The target was a TetR-like C-terminal domain-containing protein from Actinomycetes.

Target sequence: MADRIGYDGLTMSRVADVLGVRTPSLYKHVSSLEDLGSRLATLTLLQLDTEVGRAVQGRADRDALLAASWAMREYVASHPGRYSATLRVGLGGRGTAEQAAAAGLLRTFGAILRGYDLSPTATVHALRMLRSAIHGFCSLAAAGSFRLGGDVDEDFTWMLDFIDAGLRNDAPPRSGPASS

Starting nanobody, numbered sequentially along the chain: QVQLVETGGGLVQAGGSLRLSCAASGRTSSIKVMAWFRQAPGTEREFVALITRRGVTIYADSVKGRFVISRDNDKNMAYLQMNSLKSEDTAIYYCGAATSLRAIIFLRPEDFDYWGQGTQVTVSS

Co-folded model of the target and the binder:
Amino acid sequence: MADRIGYDGLTMSRVADVLGVRTPSLYKHVSSLEDLGSRLATLTLLQLDTEVGRAVQGRADRDALLAASWAMREYVASHPGRYSATLRVGLGGRGTAEQAAAAGLLRTFGAILRGYDLSPTATVHALRMLRSAIHGFCSLAAAGSFRLGGDVDEDFTWMLDFIDAGLRNDAPPRSGPASS
Amino acid sequence: QVQLVETGGGLVQAGGSLRLSCAASGRTSSIKVMAWFRQAPGTEREFVALITRRGVTIYADSVKGRFVISRDNDKNMAYLQMNSLKSEDTAIYYCGAATSLRAIIFLRPEDFDYWGQGTQVTVSS
């Protein structure tokens, strides 16, 4: 009984909480949980794209990379519920609006990476690496998993400096100084 | 604060086309979403299409493939190209604007902050 039906009901309640509405009002205006999840993901991706785009105005290269990544981290910390909507399984069955919003955010990060003069193949690798690194850092930080002490903000910047240094080389990353 | 004015309504034969325009004026920089809703006599205002400032669109199932919404942010205009019109498309068409992207979640009139006066579209058989 805690199977799909109970899970779907709990998911709907969590979506209602994220949106600040009562659960019965959700059913009045949406045809399915999948559709609602897709619209919530669309909202989140559009807001992320706006915040990242604002953060990178007038910046290039390392400065743009750091500004974009910090803007994403701050957004996720402020809106973890709606951010989780973007982590849904696969692209199959997602609405056209969600796919367009995702492409927009990807294009914004692609523009940030253009200063590194990467090949098309390397650009795809870099986008996936950057998404994975930021997501993993934010998720572990939110879960309270960084227990070694020290300054988590410095750790985030260190990670981004490592990525920046790696991206400025045409070859796979090798040992080199991280700059701050 | 924001004023919306629709133009382009009229009488058209079934199978025909019309293009609606919505001009926004005032504090237009606050507008995140522009949308078209329609209302036939004896019904509630129903969602037709919306477009965000970044060009992301959502359509009602009843108009998908026949209607195309577009937006010119520099001119503060939204357009609704209506093709393959049917008699059930007969309604007063309202332009709406929302200052929050949350308007894309429920597609309901209550989430839109500004409205035009409406323009009549009549599709004859």

All structures and effects on binding were computed, and none was measured by experiment.

With V56I+I104V, predicted binding went down sharply. In the template, meaning the best design so far, V56 of CDR2 sat among the target's L46, A97, A100 and A101, while I104 of CDR3 lay against its T42 and L43. The mutant could not be placed reliably, suggesting that at least one site was sensitive to a single carbon's difference.

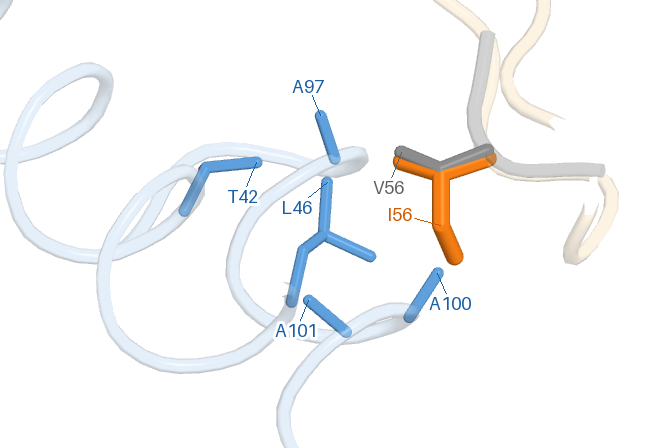
V56I near target T42, L46, A97, A100 and A101, with the old side chain gray, the new one orange and target residues blue. Here and below, any dashes link polar atoms that lie close in one sampled model; the text follows the consensus of the predictions, so the two can differ.

The I104W+I105Y mutant was predicted to fall far short of the template. Binder I105 had nestled among target L19, R39, L40 and L43, making a backbone hydrogen bond to R39. No dependable pose emerged, perhaps because two adjacent aromatic side chains were too bulky for this helical surface.

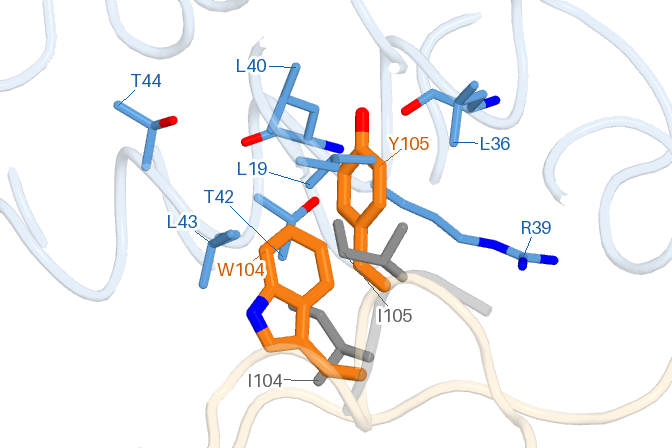
I104W+I105Y laid onto the template's pose, near target L19, R39, L40, T42 and L43.

Under V56N+I58Y, the modelled interface became much weaker. Both original CDR2 residues had touched target A97, and their replacements could not be located with confidence. A polar amide in a nonpolar patch, a large ring beside it, or both may have been responsible.

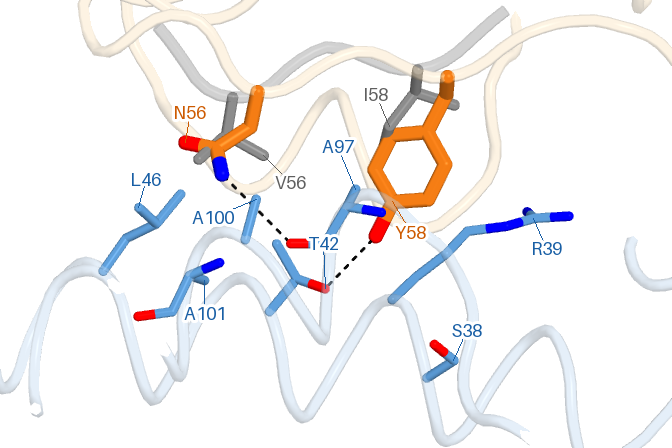
V56N+I58Y near target R39, T42, L46, A97, A100 and A101.

What R54I+I104N did was greatly reduce predicted binding, leaving the pose uncertain. Isoleucine could not reproduce the salt bridge from binder R54 to target D49, and asparagine offered less nonpolar surface to target T42 and L43. Either loss could have mattered.

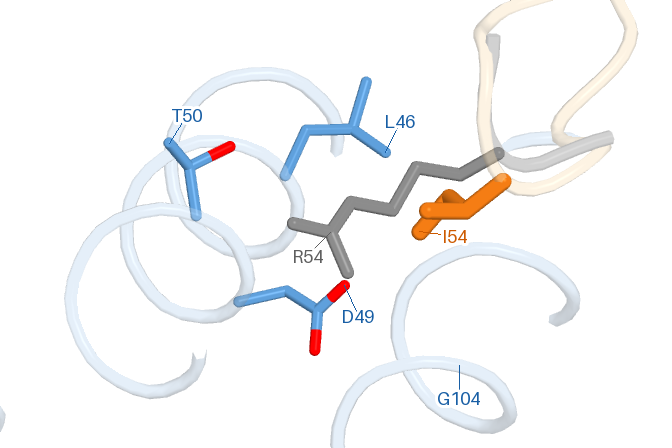
R54I near target L46, D49 and T50.

Judged against the template, L107W conferred essentially no change in predicted binding and was not kept. Tryptophan leaned on target R39 as the CDR3 leucine had, while binder I105 lost contact with target L40. There was apparently room for a large ring, but no net benefit.

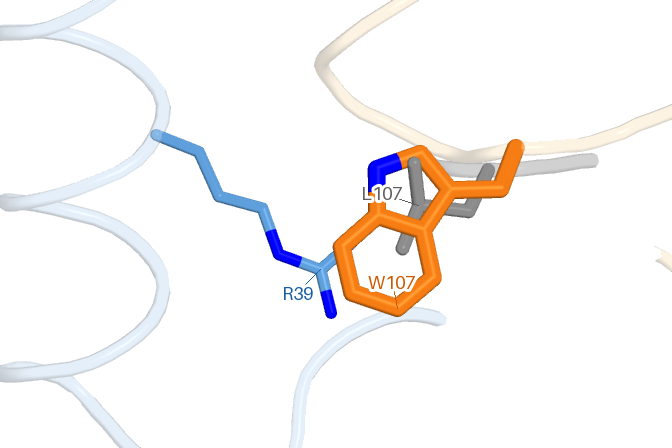
L107W beside target R39.

The computed expectation was that L107G weakened binding. Glycine removed the side chain that had rested on target R39, and no trustworthy arrangement was found. Since tryptophan had been tolerated, the position probably needed some bulk, or a less flexible backbone than glycine allows.

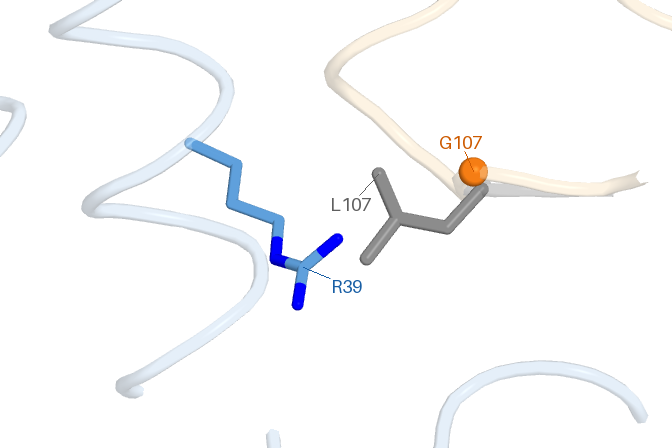
L107G beside target R39.

With I58F+L107Y, predicted binding went down. Rings replaced the aliphatic side chains touching target A97 and R39, and the new contacts were unresolved. The earlier tolerance of tryptophan at binder position 107 cast suspicion on I58F, although that swap was not isolated.

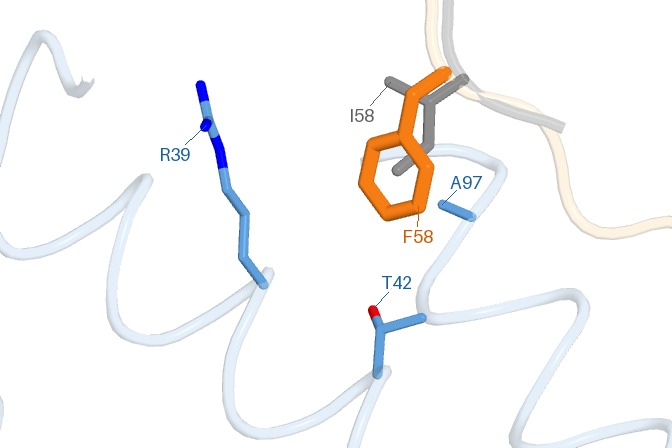
I58F near target R39, T42 and A97.

When T57W+I105Q+L107D was modelled, the binder badly underperformed the template and had no clear placement. Its T57 had only grazed target A97, whereas I105 had been surrounded by target leucines, a setting unlikely to suit glutamine. Any attraction between the new aspartate and target R39 was evidently not enough to compensate.

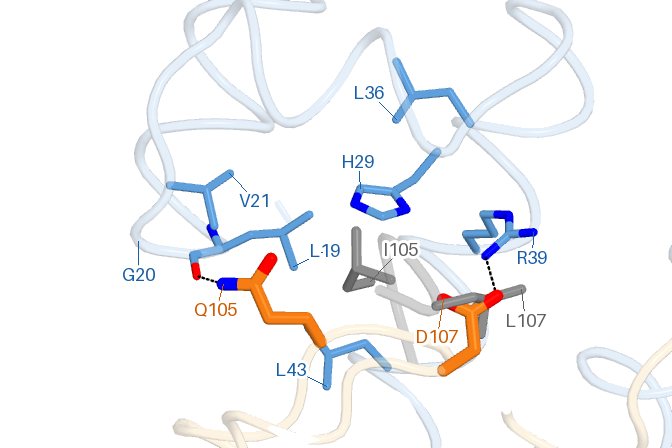
I105Q+L107D near target L19, L36, R39 and L43.

Under V56L+I105G+L107F, the predicted interface became far weaker, with no reliable geometry. Stripping away the I105 side chain that had met target L19, L40 and L43 was a plausible cause. The larger residues at binder positions 56 and 107 might also have contributed.

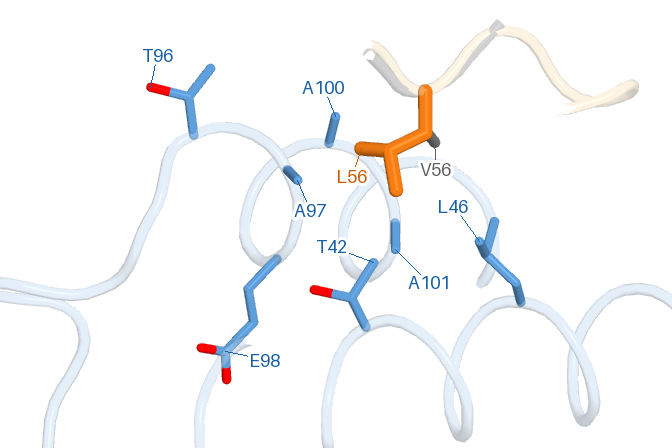
V56L laid onto the template's pose, near target L46, A97, E98, A100 and A101.

The effect of V56L+L101T+R108N was to cut predicted binding steeply. Binder V56 and L101 had shared target L46, while R108 in CDR3 had lain against target H29. With all of these altered and no credible pose to inspect, the loss could not be assigned to one swap.

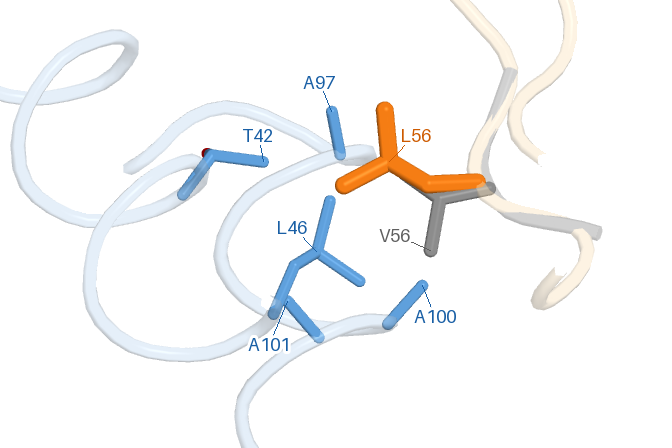
V56L laid onto the template's pose, near target T42, L46, A97, A100 and A101.

Relative to the template, V56M+F106I conferred greatly diminished binding in the model, and its contacts could not be established. Binder F106 had spanned target L19, V21, L26 and H29, a patch that isoleucine might cover poorly. Methionine may also have been too long for the space beside the target's alanines.

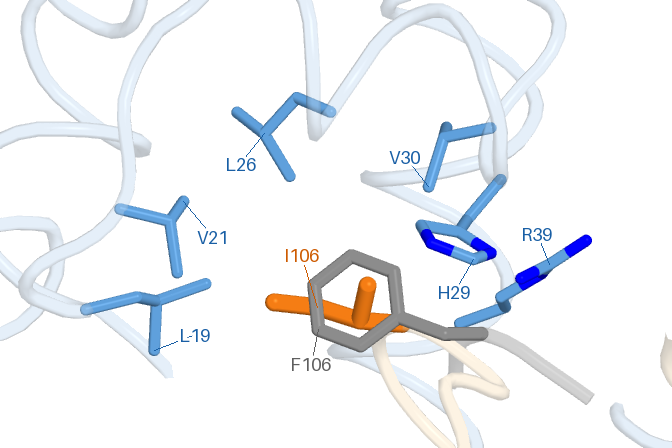
F106I near target L19, V21, L26, H29 and V30.

The prediction was that L101D strengthened binding, and this mutant became the template. Aspartate kept the leucine's contact with target L46, and binder R108 gained a hydrogen bond to target H29. The local contact did not explain why a charged residue helped; a subtle adjustment of CDR3 was one possibility.

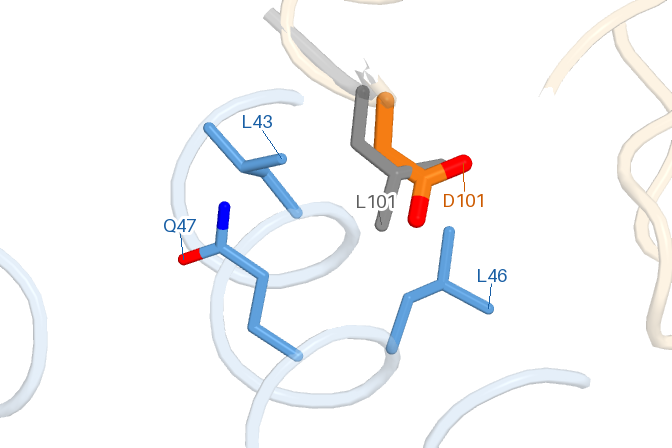
L101D near target L43, L46 and Q47.

With I104T, predicted binding dropped far below that of the new template, and the pose became uncertain. Threonine is branched like isoleucine but smaller and polar. This single swap therefore suggested that the binder depended on ample nonpolar contact with target T42 and L43.

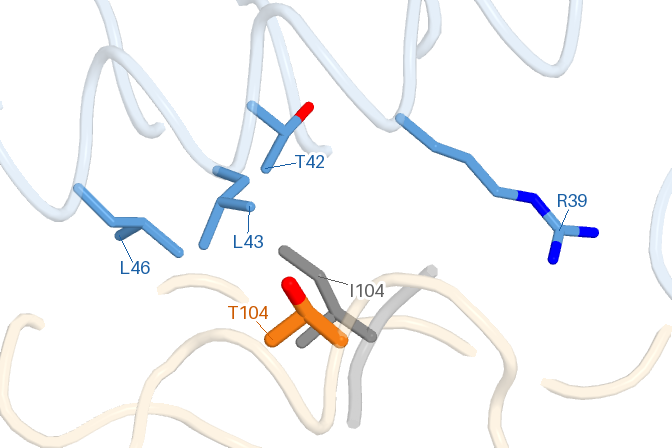
I104T near target R39, T42, L43 and L46.

Assessed computationally, T52I+R108K underperformed the template. In CDR2, I52 touched target L46 as threonine had, but K108 kept neither the arginine's hydrogen bond nor its packing with target H29. Elsewhere, binder I58 reached target R39, and binder V56 lost target A101. Letting go of H29 was a likely, though unproven, cause.

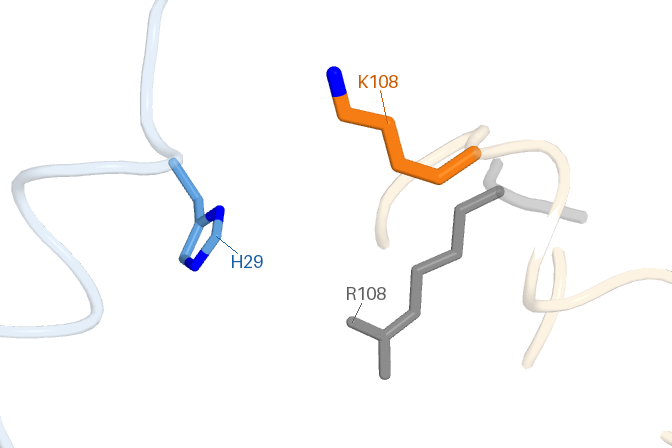
R108K beside target H29.

Under R102Y+I104F, the computed interface became much weaker and could not be defined with confidence. The template's R102, in CDR3, had touched target L43 and hydrogen-bonded to the backbone of target L19, despite lying near the target's positively charged R82. Any relief of that repulsion was apparently outweighed, perhaps by the lost hydrogen bond or by crowding at position 104.

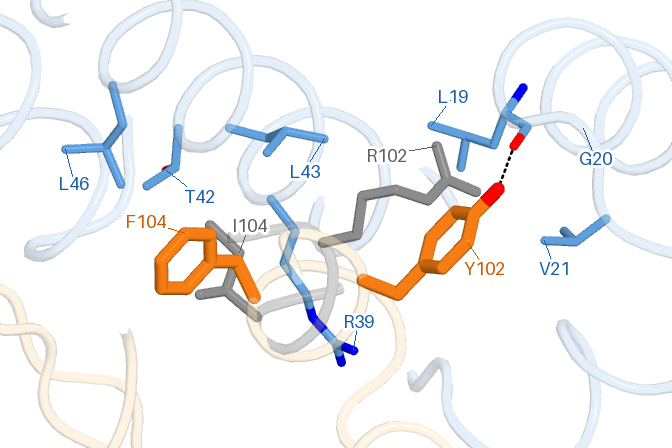
R102Y+I104F near target L19, R39, T42, L43 and L46.

What R102E+I105V did was boost predicted binding, and both swaps were carried forward. E102 gave up the hydrogen bond to target L19 but still touched L43 and formed a salt bridge with target R82. V105 retained the backbone hydrogen bond to target R39 and contact with L19 and L43, while no longer packing against R39 or L40.

Elsewhere, binder E44 paired with target K28, binder F106 traded target H29 for V21 and L36, and binder R108 lost its hydrogen bond to H29. Turning charge repulsion into attraction was an appealing explanation for the gain, but neither swap was tested alone.

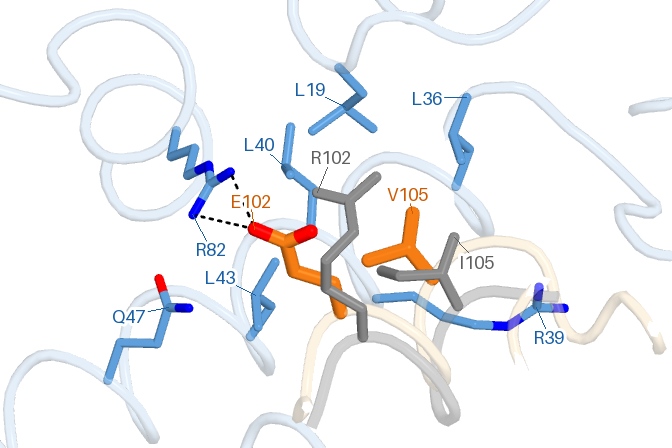
R102E+I105V near target L19, R39, L40, L43 and R82.

Judged against that template, T52V+L107W+R108I conferred improved predicted binding and was kept. V52 settled against target L46, which threonine had by then only brushed, while W107 and I108 maintained contact with target R39 and H29, respectively. Binder F106 gained target V30, and binder D111 formed a salt bridge with R22 in a target loop as the E44 bridge to target K28 disappeared. Better nonpolar packing may have helped. Because L107W alone had been neutral earlier, the gain probably involved the other swaps or the changed background.

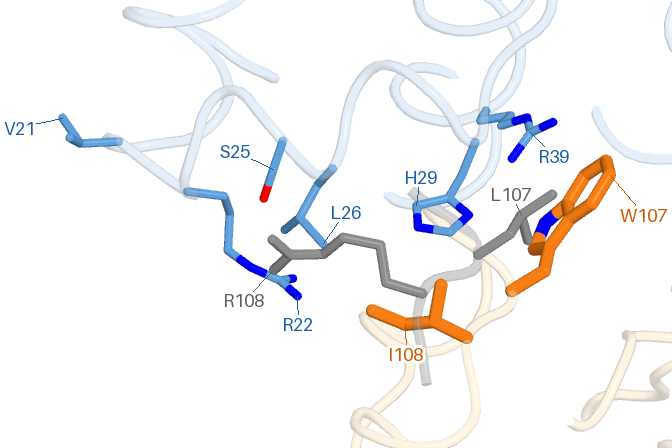
L107W+R108I near target R22, L26, H29 and R39.

The best design overall carried T52V+L101D+R102E+I105V+L107W+R108I and was predicted to bind far better than the starting nanobody.

Final sequence: QVQLVETGGGLVQAGGSLRLSCAASGRTSSIKVMAWFRQAPGTEREFVALIVRRGVTIYADSVKGRFVISRDNDKNMAYLQMNSLKSEDTAIYYCGAATSDEAIVFWIPEDFDYWGQGTQVTVSS

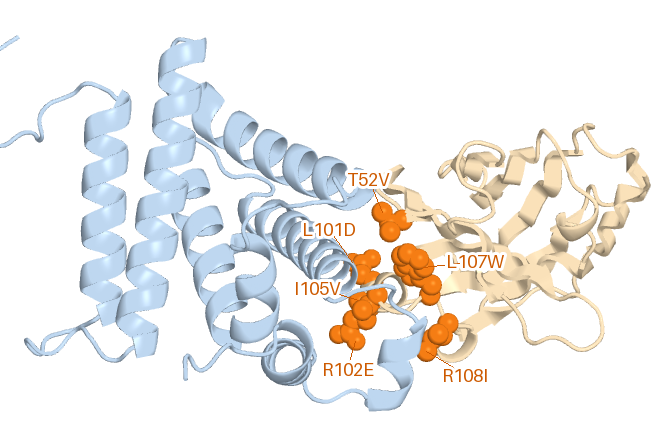
The whole final complex, with the target pale blue, the binder pale orange and side chains that differ from the start as orange spheres.

For this target, the predictions favored nonpolar CDR2 and CDR3 side chains against a largely helical surface, flanked by complementary charges. In CDR3, that meant isoleucine at 104 against target T42 and L43, and a branched aliphatic residue at 105 beside L43, with its backbone bond to target R39. They also favored an aromatic F106, which finally lay against target R22, L26, Y27 and V30, leucine or tryptophan at 107 over target R39, and a residue at 108 that stayed on target H29. In CDR2, V52, V56 and I58 together covered target L46, A97 and A100. Binder R54, E102 and D111 paired with target D49, R82 and R22, respectively, and aspartate was preferred to leucine at binder position 101 for reasons that remained unclear.

The predictions most directly disfavored threonine at binder position 104 and glycine at 107. They also argued, though only through combined swaps, against other replacements of I104, changes to R54, V56 or F106, rings at 58, lysine at 108, and glycine, glutamine or tyrosine at 105.